# Antibody variants against endodeoxyribonuclease RusA

The target is endodeoxyribonuclease RusA from unclassified Ackermannviridae: MITVDLPFRLPGANEYTNACRRNRFAGGKVKSDYTQAVALYFRGLPPVTEPVKIRFIWHERTRRRDKDNVAFGKKFILDGMQSAGFLPNDNNRWVVGFEDCFVYDGRDGVEIEIIEKMEE

The starting antibody Fv, numbered sequentially along each chain (H: heavy, L: light, target residues unprefixed): VH: QVQLVESGGGVVQPGRSLRLSCAASGFTFSYYIMHWVRQAPGKGLEWVALIRRDGNKKYYADSVKGRFTISRDNSKNTVYLQVNTLRAEDTALYYCAREGGDLYRDTPFGLDYWGQGTLVTVSS VL: QSVLTQPPSVSAAPGQMVTISCSGSSSNDRFEAFSWYQHLPGTAPKLLIYDNNKRPSGIPDRFSGSKSGTSVTLGITGLQTGDEADYYCGTPDASTQGYVFGGGTKLTVL

This is the structural model for those sequences.
Amino acid sequence: MITVDLPFRLPGANEYTNACRRNRFAGGKVKSDYTQAVALYFRGLPPVTEPVKIRFIWHERTRRRDKDNVAFGKKFILDGMQSAGFLPNDNNRWVVGFEDCFVYDGRDGVEIEIIEKMEE
Amino acid sequence: QVQLVESGGGVVQPGRSLRLSCAASGFTFSYYIMHWVRQAPGKGLEWVALIRRDGNKKYYADSVKGRFTISRDNSKNTVYLQVNTLRAEDTALYYCAREGGDLYRDTPFGLDYWGQGTLVTVSS
Amino acid sequence: QSVLTQPPSVSAAPGQMVTISCSGSSSNDRFEAFSWYQHLPGTAPKLLIYDNNKRPSGIPDRFSGSKSGTSVTLGITGLQTGDEADYYCGTPDASTQGYVFGGGTKLTVL
């Protein structure tokens, strides 16, 4: 099992949608900036060699954001994994499922657990 | 024991080329991002280039883009820097360095092991 | 490309404490992975601190790191004459996928 900790808060669905409504370039910049930030944390890891399940442990300071809004951040995480070469370009063959857990412990971040299918 | 040994430096005229090499031992070389970092006389450290573990992505400082090429041969545990169209301001001690953050989570984003450097002097 | 700013020099007496600051541009404020390097003339640079506040094996606990926003600090307590060196902060730059060093700080132990 591989574990990666992102020590920053990702945009939620509402934040991304609002950027896109401002203009088409603002949405693209948000996507690019967070994809690049995530990619740093995966660039040192070897590519996956078998199908994986990905567990996300979302750390939030408060309960104000709905869970689906928070979990939207997996879009940027998956894009970053592909940009880093950790996932192949065809991630549908390589990702068999997701799990989302939420922890309200006063920090921003997300712990990402990569679980190889044979480990489950 | 981790070792990085640079070679290929020397005295050259402006406009000429050199190929620097860095031989690695004591670790699984193909697992690591490798860097070149230089220090000009009387100056600070300047990042030059990095190459990802499989060699398919390479990144350069603006000061060397288009003139320098980083490469690696994982079968020989060696990273290279081809330094072309050399200028006086490229005179420096060139270090090879390893970036941590492999599967063993030793020192993420830290340049944890460095060679002693190879000197490039560009003069008429 | 990002810029990291350090004071050019600091000094203190043996046995005292010194801090060295490093501050980044706004493009680096999404990253939390600063490192510190000690560079004695005639030797290779040495990693002192990684991931803002962690020490590699073999680095004594009188070297410490901290981060507040885009500003990071290296602390050195119990100063020794052998600590005279240049000190550099460094961090990966997500905007370029490269790396960047600060300009360096010369520590003098008087």

All structures here are computed, so every effect on binding is a prediction rather than a measurement.

## Mutant 1

What happens when L to W at position H:50 is combined with F to Y at position H:109?

Predicted affinity falls sharply, and the start remains the working design. Originally H:L50 grazes R43 and H:F109 rests against L40 and Y41, but the mutant cannot be placed reliably on the target. Both edits add bulk, so either might cause crowding.

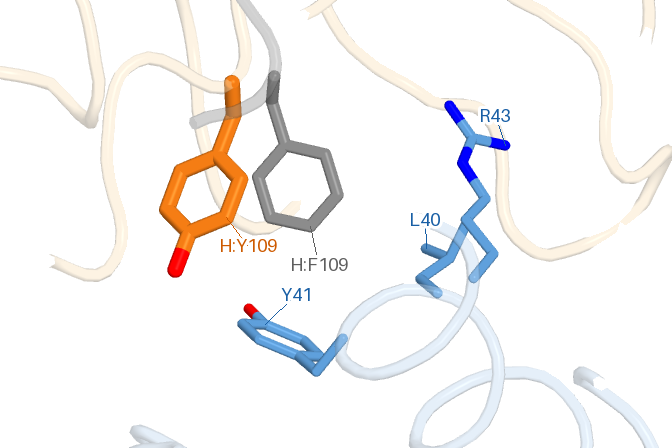
F to Y at position H:109, overlaid on the earlier pose, with the old side chain gray, the new one orange and target L40, Y41 and R43 blue. Only one of the repeated predictions is pictured each time, with dashes for its possible hydrogen bonds; some don't hold up in repeat predictions, and the text doesn't count them.

## Mutant 2

How does F to W at position H:109 fare alone?

It brings a large predicted loss and is dropped. No dependable pose remains to show new contacts. The space phenylalanine occupies beside L40 and Y41 may be too tight for a double ring.

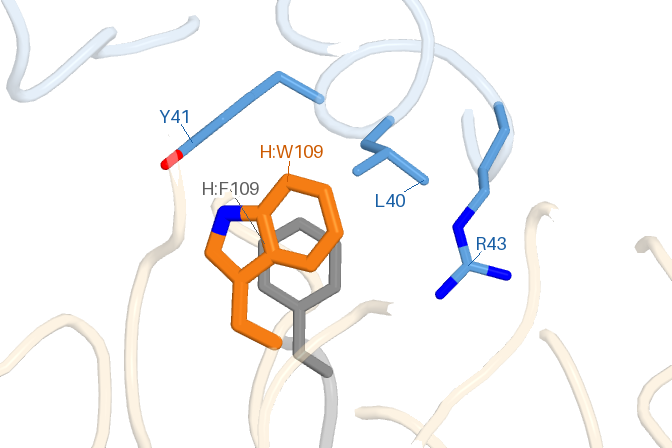
F to W at position H:109, with target L40, Y41 and R43.

## Mutant 3

What does D to S at position H:106 do?

Predicted affinity rises, making this the working design. H:D106 has no lasting contact, whereas serine pairs backbone to backbone with T3, packs against V4 and L45, and hydrogen-bonds to the Y41 backbone. H:Y104 also pairs with T3, and H:P108 meets Y41 as H:F109 leaves L40 and Y41. A small neutral residue probably enters this nonpolar spot more easily than a charged one.

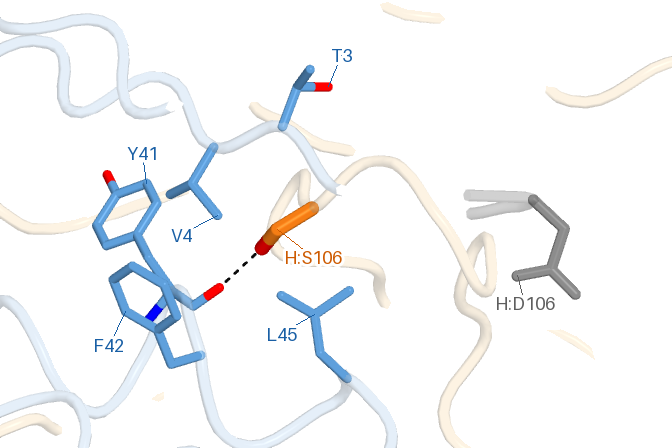
D to S at position H:106, overlaid on the new pose, with target T3, V4, Y41 and L45.

## Mutant 4

What follows from L to N at position H:103 together with P to Y at position L:92?

This mutant is expected to be a much weaker binder and is set aside. H:L103 normally lies against P46 and L:P92 against L40, but no trustworthy pose emerges after the edits. Added polarity at the first site or bulk at the second could be responsible.

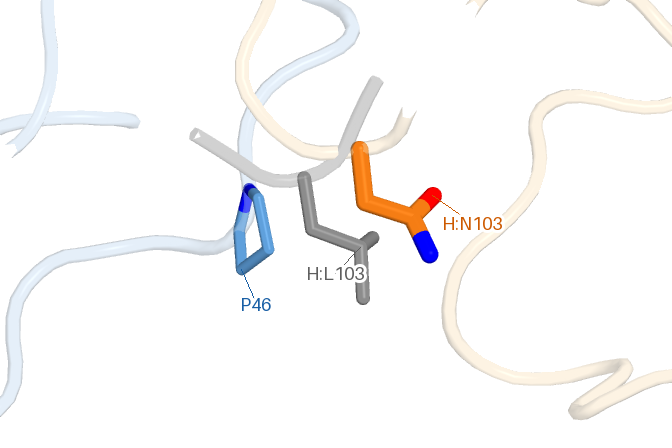
L to N at position H:103, overlaid on the earlier pose, with target P46.

## Mutant 5

How do D to T at position L:29 and A to L at position L:94 affect the design?

Predicted affinity is about unchanged, and neither edit is kept. Neither residue at L:29 engages the target steadily, and leucine touches Q36 and L40 just as alanine does. The L:F31 backbone gains a hydrogen bond to Y41, perhaps offsetting those L:Q97 loses to Q36 and R43.

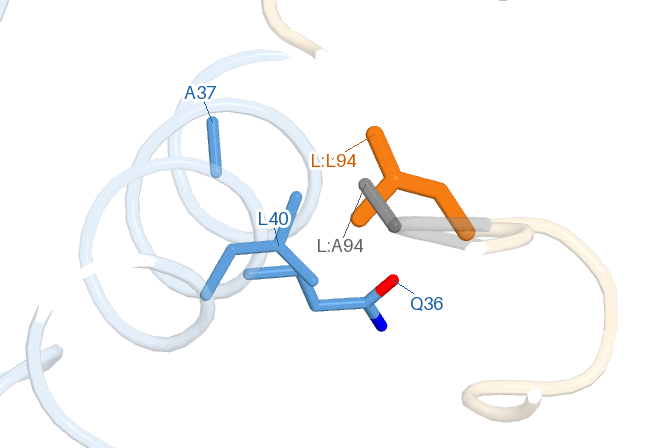
A to L at position L:94, with target Q36, A37 and L40.

## Mutant 6

And what about A to L at position L:94 by itself?

The result is a predicted loss, so alanine stays. Leucine again finds no partners beyond Q36 and L40, while L:Q97 loses its hydrogen bond to the Q36 backbone. In this setting, the larger side chain seems to disturb a neighbor for little return.

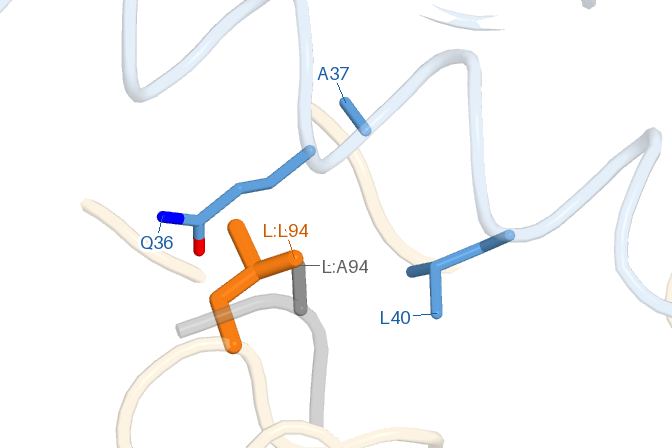
The lone edit A to L at position L:94, with target Q36, A37 and L40.

## Mutant 7

What is the effect of L to I at position H:50?

Predicted affinity falls, and leucine is retained. Both isomers merely brush R43, but H:R52 now sits close to that like-charged residue, L:A94 leaves L40, and L:Q97 loses its bond to Q36. Branching nearer the backbone may shift the surrounding interface.

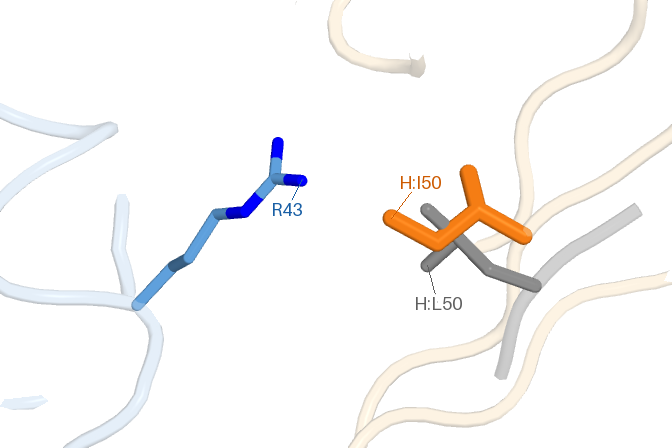
L to I at position H:50, with target R43.

## Mutant 8

How does the design respond to R to F at position H:105?

A large predicted loss rules the edit out. H:R105 only skims T3 and L45, and the mutant has no reliable pose. Such light contacts do not explain the size of the effect.

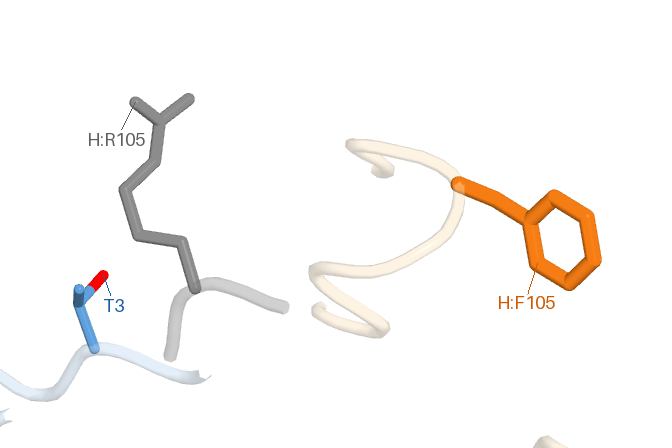
R to F at position H:105, overlaid on the earlier pose, with target T3.

## Mutant 9

What comes of I to Y at position H:33?

The mutant is expected to be a far weaker binder and is discarded. Tyrosine keeps isoleucine's packing against R43 and adds a hydrogen bond to the A84 backbone, while H:Y31 reaches P46 and H:R53 bonds to the G85 backbone. However, L:A94 leaves L40, and L:Q97 exchanges its hydrogen bonds to Q36 and R43 for packing against Q36. The ring may favor heavy-chain contacts at the light chain's expense.

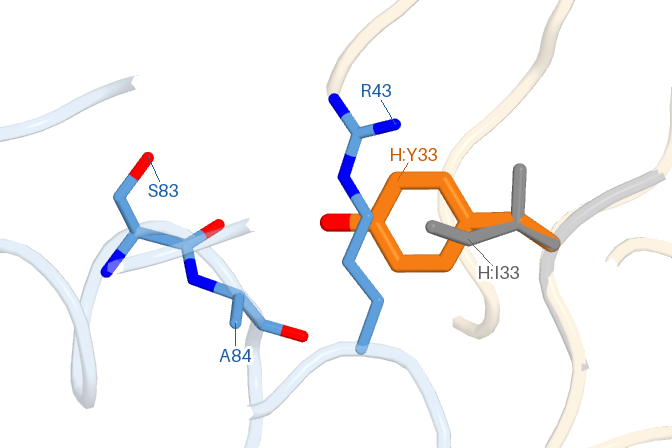
I to Y at position H:33, overlaid on the new pose, with target R43, S83 and A84.

## Mutant 10

What does P to Y at position L:92 do on its own?

Predicted affinity falls steeply, so proline stays. Its contact with L40 gives way to an uncertain pose, suggesting that the loop needs a compact or rigid residue here. This edit could account for mutant 4, leaving the effect of H:N103 unknown.

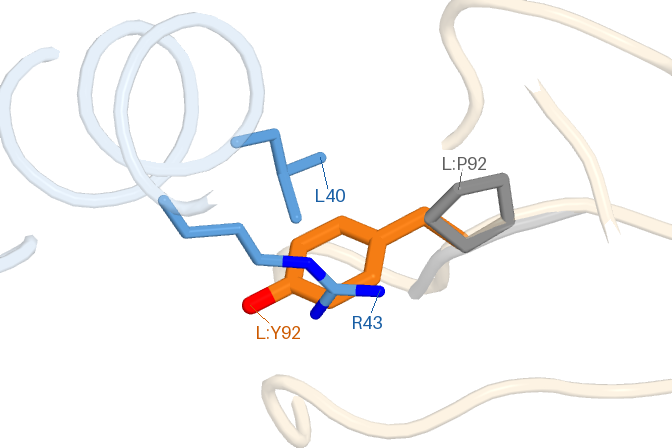
P to Y at position L:92, overlaid on the earlier pose, with target L40 and R43.

## Mutant 11

How does Q to E at position L:97 turn out?

The predicted loss is large, and the edit is dropped. Glutamine hydrogen-bonds to the Q36 backbone and, through its own backbone, to R43. Glutamate hardly reaches R43 despite their opposite charges, and L:A94 loses L40. A likely cause is that a carboxylate cannot donate a hydrogen bond as the amide does.

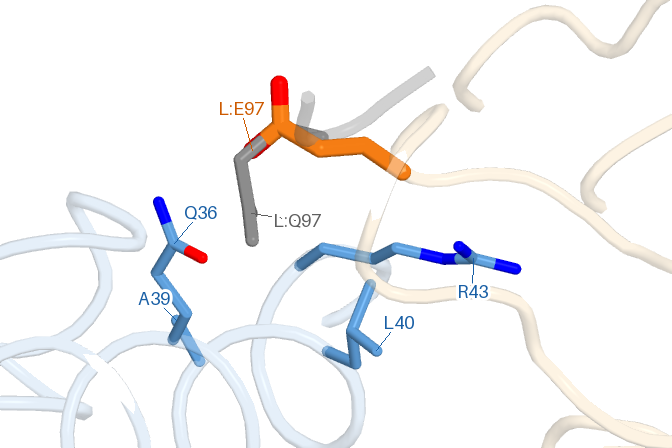
Q to E at position L:97, with target Q36, A39, L40 and R43.

## Mutant 12

What happens with I to D at position H:33?

A much weaker binder is expected, so isoleucine remains. The antibody adopts a different pose, in which H:D33 forms a salt bridge with target R107 instead of packing against R43. Together with mutant 9, this suggests a preference for a medium-sized nonpolar side chain.

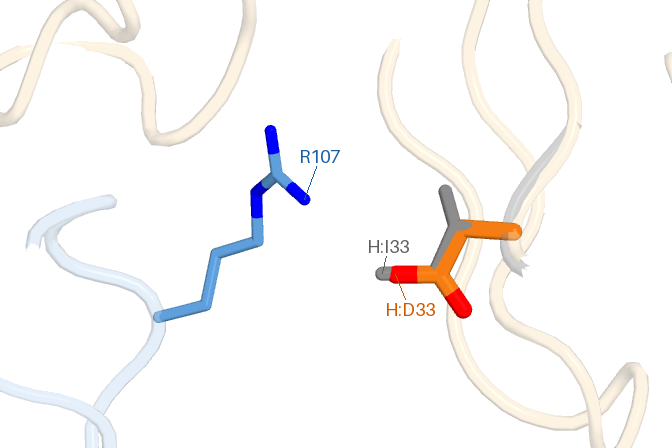
I to D at position H:33, overlaid on the new pose, with target R107.

## Mutant 13

What results from S to A at position H:106 plus P to L at position H:108?

Predicted affinity holds roughly level, and the working design stands. Alanine keeps serine's contacts with T3, V4 and L45 but lacks the hydroxyl that bonds to Y41. Leucine touches L40 as well as proline's partner Y41. The effects may cancel, or both may be small.

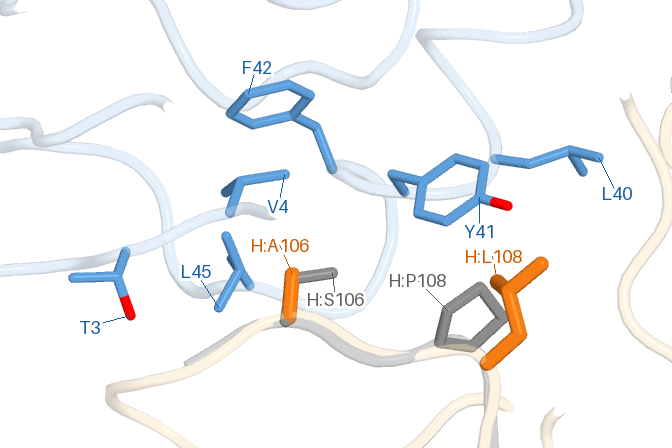
S to A at position H:106 and P to L at position H:108, with target T3, V4, L40, Y41 and L45.

## Mutant 14

How does E to F at position L:32 fare?

It gives a predicted gain and joins the working design. Glutamate has no stable partner, whereas phenylalanine covers A37, L40 and Y41, a largely nonpolar helix face that plausibly suits a ring better than a charge. H:F109 returns to L40 and Y41, and the L:F31 backbone bonds to Y41. Packing is lost between H:S106 and L45, H:P108 and Y41, and L:P92 and L40.

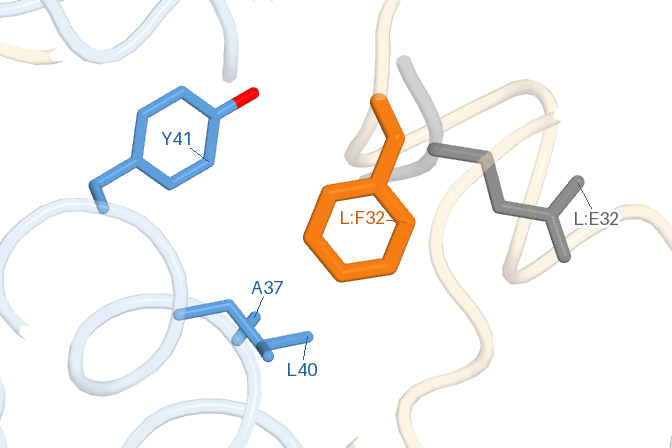
E to F at position L:32, with target A37, L40 and Y41.

## Mutant 15

What happens when A to P at position L:33 accompanies A to L at position L:94?

This mutant is expected to be a stronger binder, and both edits carry forward. L:P33, like alanine, only grazes Y41. Where L:A94 now just brushes Q36 and L40, leucine packs against target D33, Q36 and A37, and L:F31 also reaches D33. Given mutant 6, leucine's value seems to depend on its surroundings, perhaps L:F32 or a loop stiffened by proline, and neither edit can take sole credit.

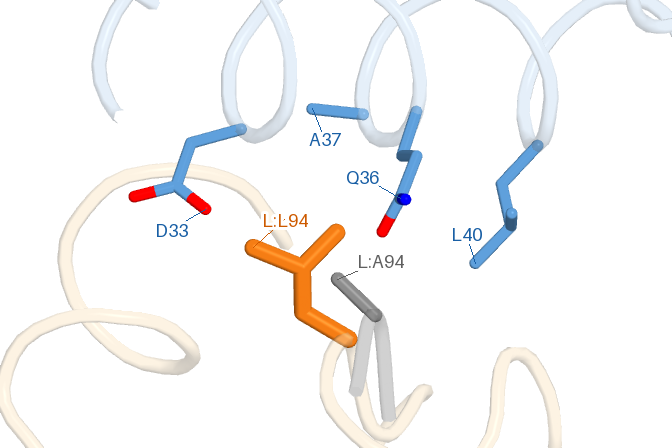
A to L at position L:94, with target D33, Q36, A37 and L40.

## Mutant 16

What do R to Y at position H:53 and Y to W at position H:104 do together?

Predicted affinity scarcely moves, and neither is adopted. H:Y53 extends arginine's packing from P46 to G44 and L45, and bonds to the L45 backbone. Meanwhile H:104 and H:S106 lose their backbone pairing with T3, and H:S106 leaves V4. Gains on one patch appear to balance losses on another.

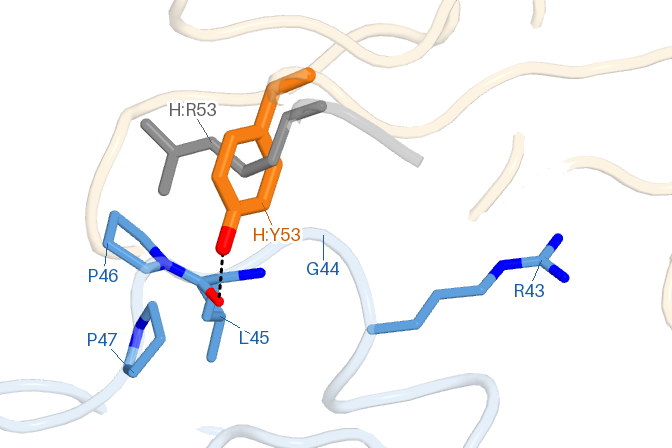
R to Y at position H:53, with target G44, L45 and P46.

## What the predictions favor

The best design is mutant 15, expected to be a far stronger binder than the start. It carries D to S at position H:106, E to F at position L:32, A to P at position L:33 and A to L at position L:94.

Its sequence: VH: QVQLVESGGGVVQPGRSLRLSCAASGFTFSYYIMHWVRQAPGKGLEWVALIRRDGNKKYYADSVKGRFTISRDNSKNTVYLQVNTLRAEDTALYYCAREGGDLYRSTPFGLDYWGQGTLVTVSS VL: QSVLTQPPSVSAAPGQMVTISCSGSSSNDRFFPFSWYQHLPGTAPKLLIYDNNKRPSGIPDRFSGSKSGTSVTLGITGLQTGDEADYYCGTPDLSTQGYVFGGGTKLTVL

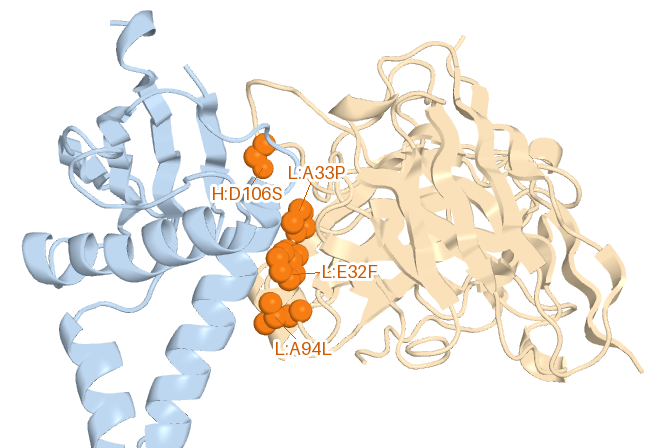
The final complex, with the target pale blue, the binder pale orange and side chains that differ from the start as orange spheres.

The predictions favor nonpolar cover for the target helix from D33 to Y41: phenylalanines at L:31, L:32 and H:109, and leucine at L:94 when L:F32 and L:P33 accompany it. They also favor a small neutral residue at H:106, which joins H:Y104 in backbone pairing with T3.

Target R43 is held by packing from H:I33, a salt bridge from H:E99 and the backbone of L:Q97, where a neutral amide is preferred. H:R52 and H:K57 hydrogen-bond to the target backbone at A84 and S83, while H:R53 and H:L103 cover P46.

The models argue against larger rings at H:109, tyrosine at H:33 or L:92, isoleucine at H:50 and phenylalanine at H:105. They likewise disfavor acidic side chains at H:33, H:106, L:32 and L:97, even where a target arginine lies close by.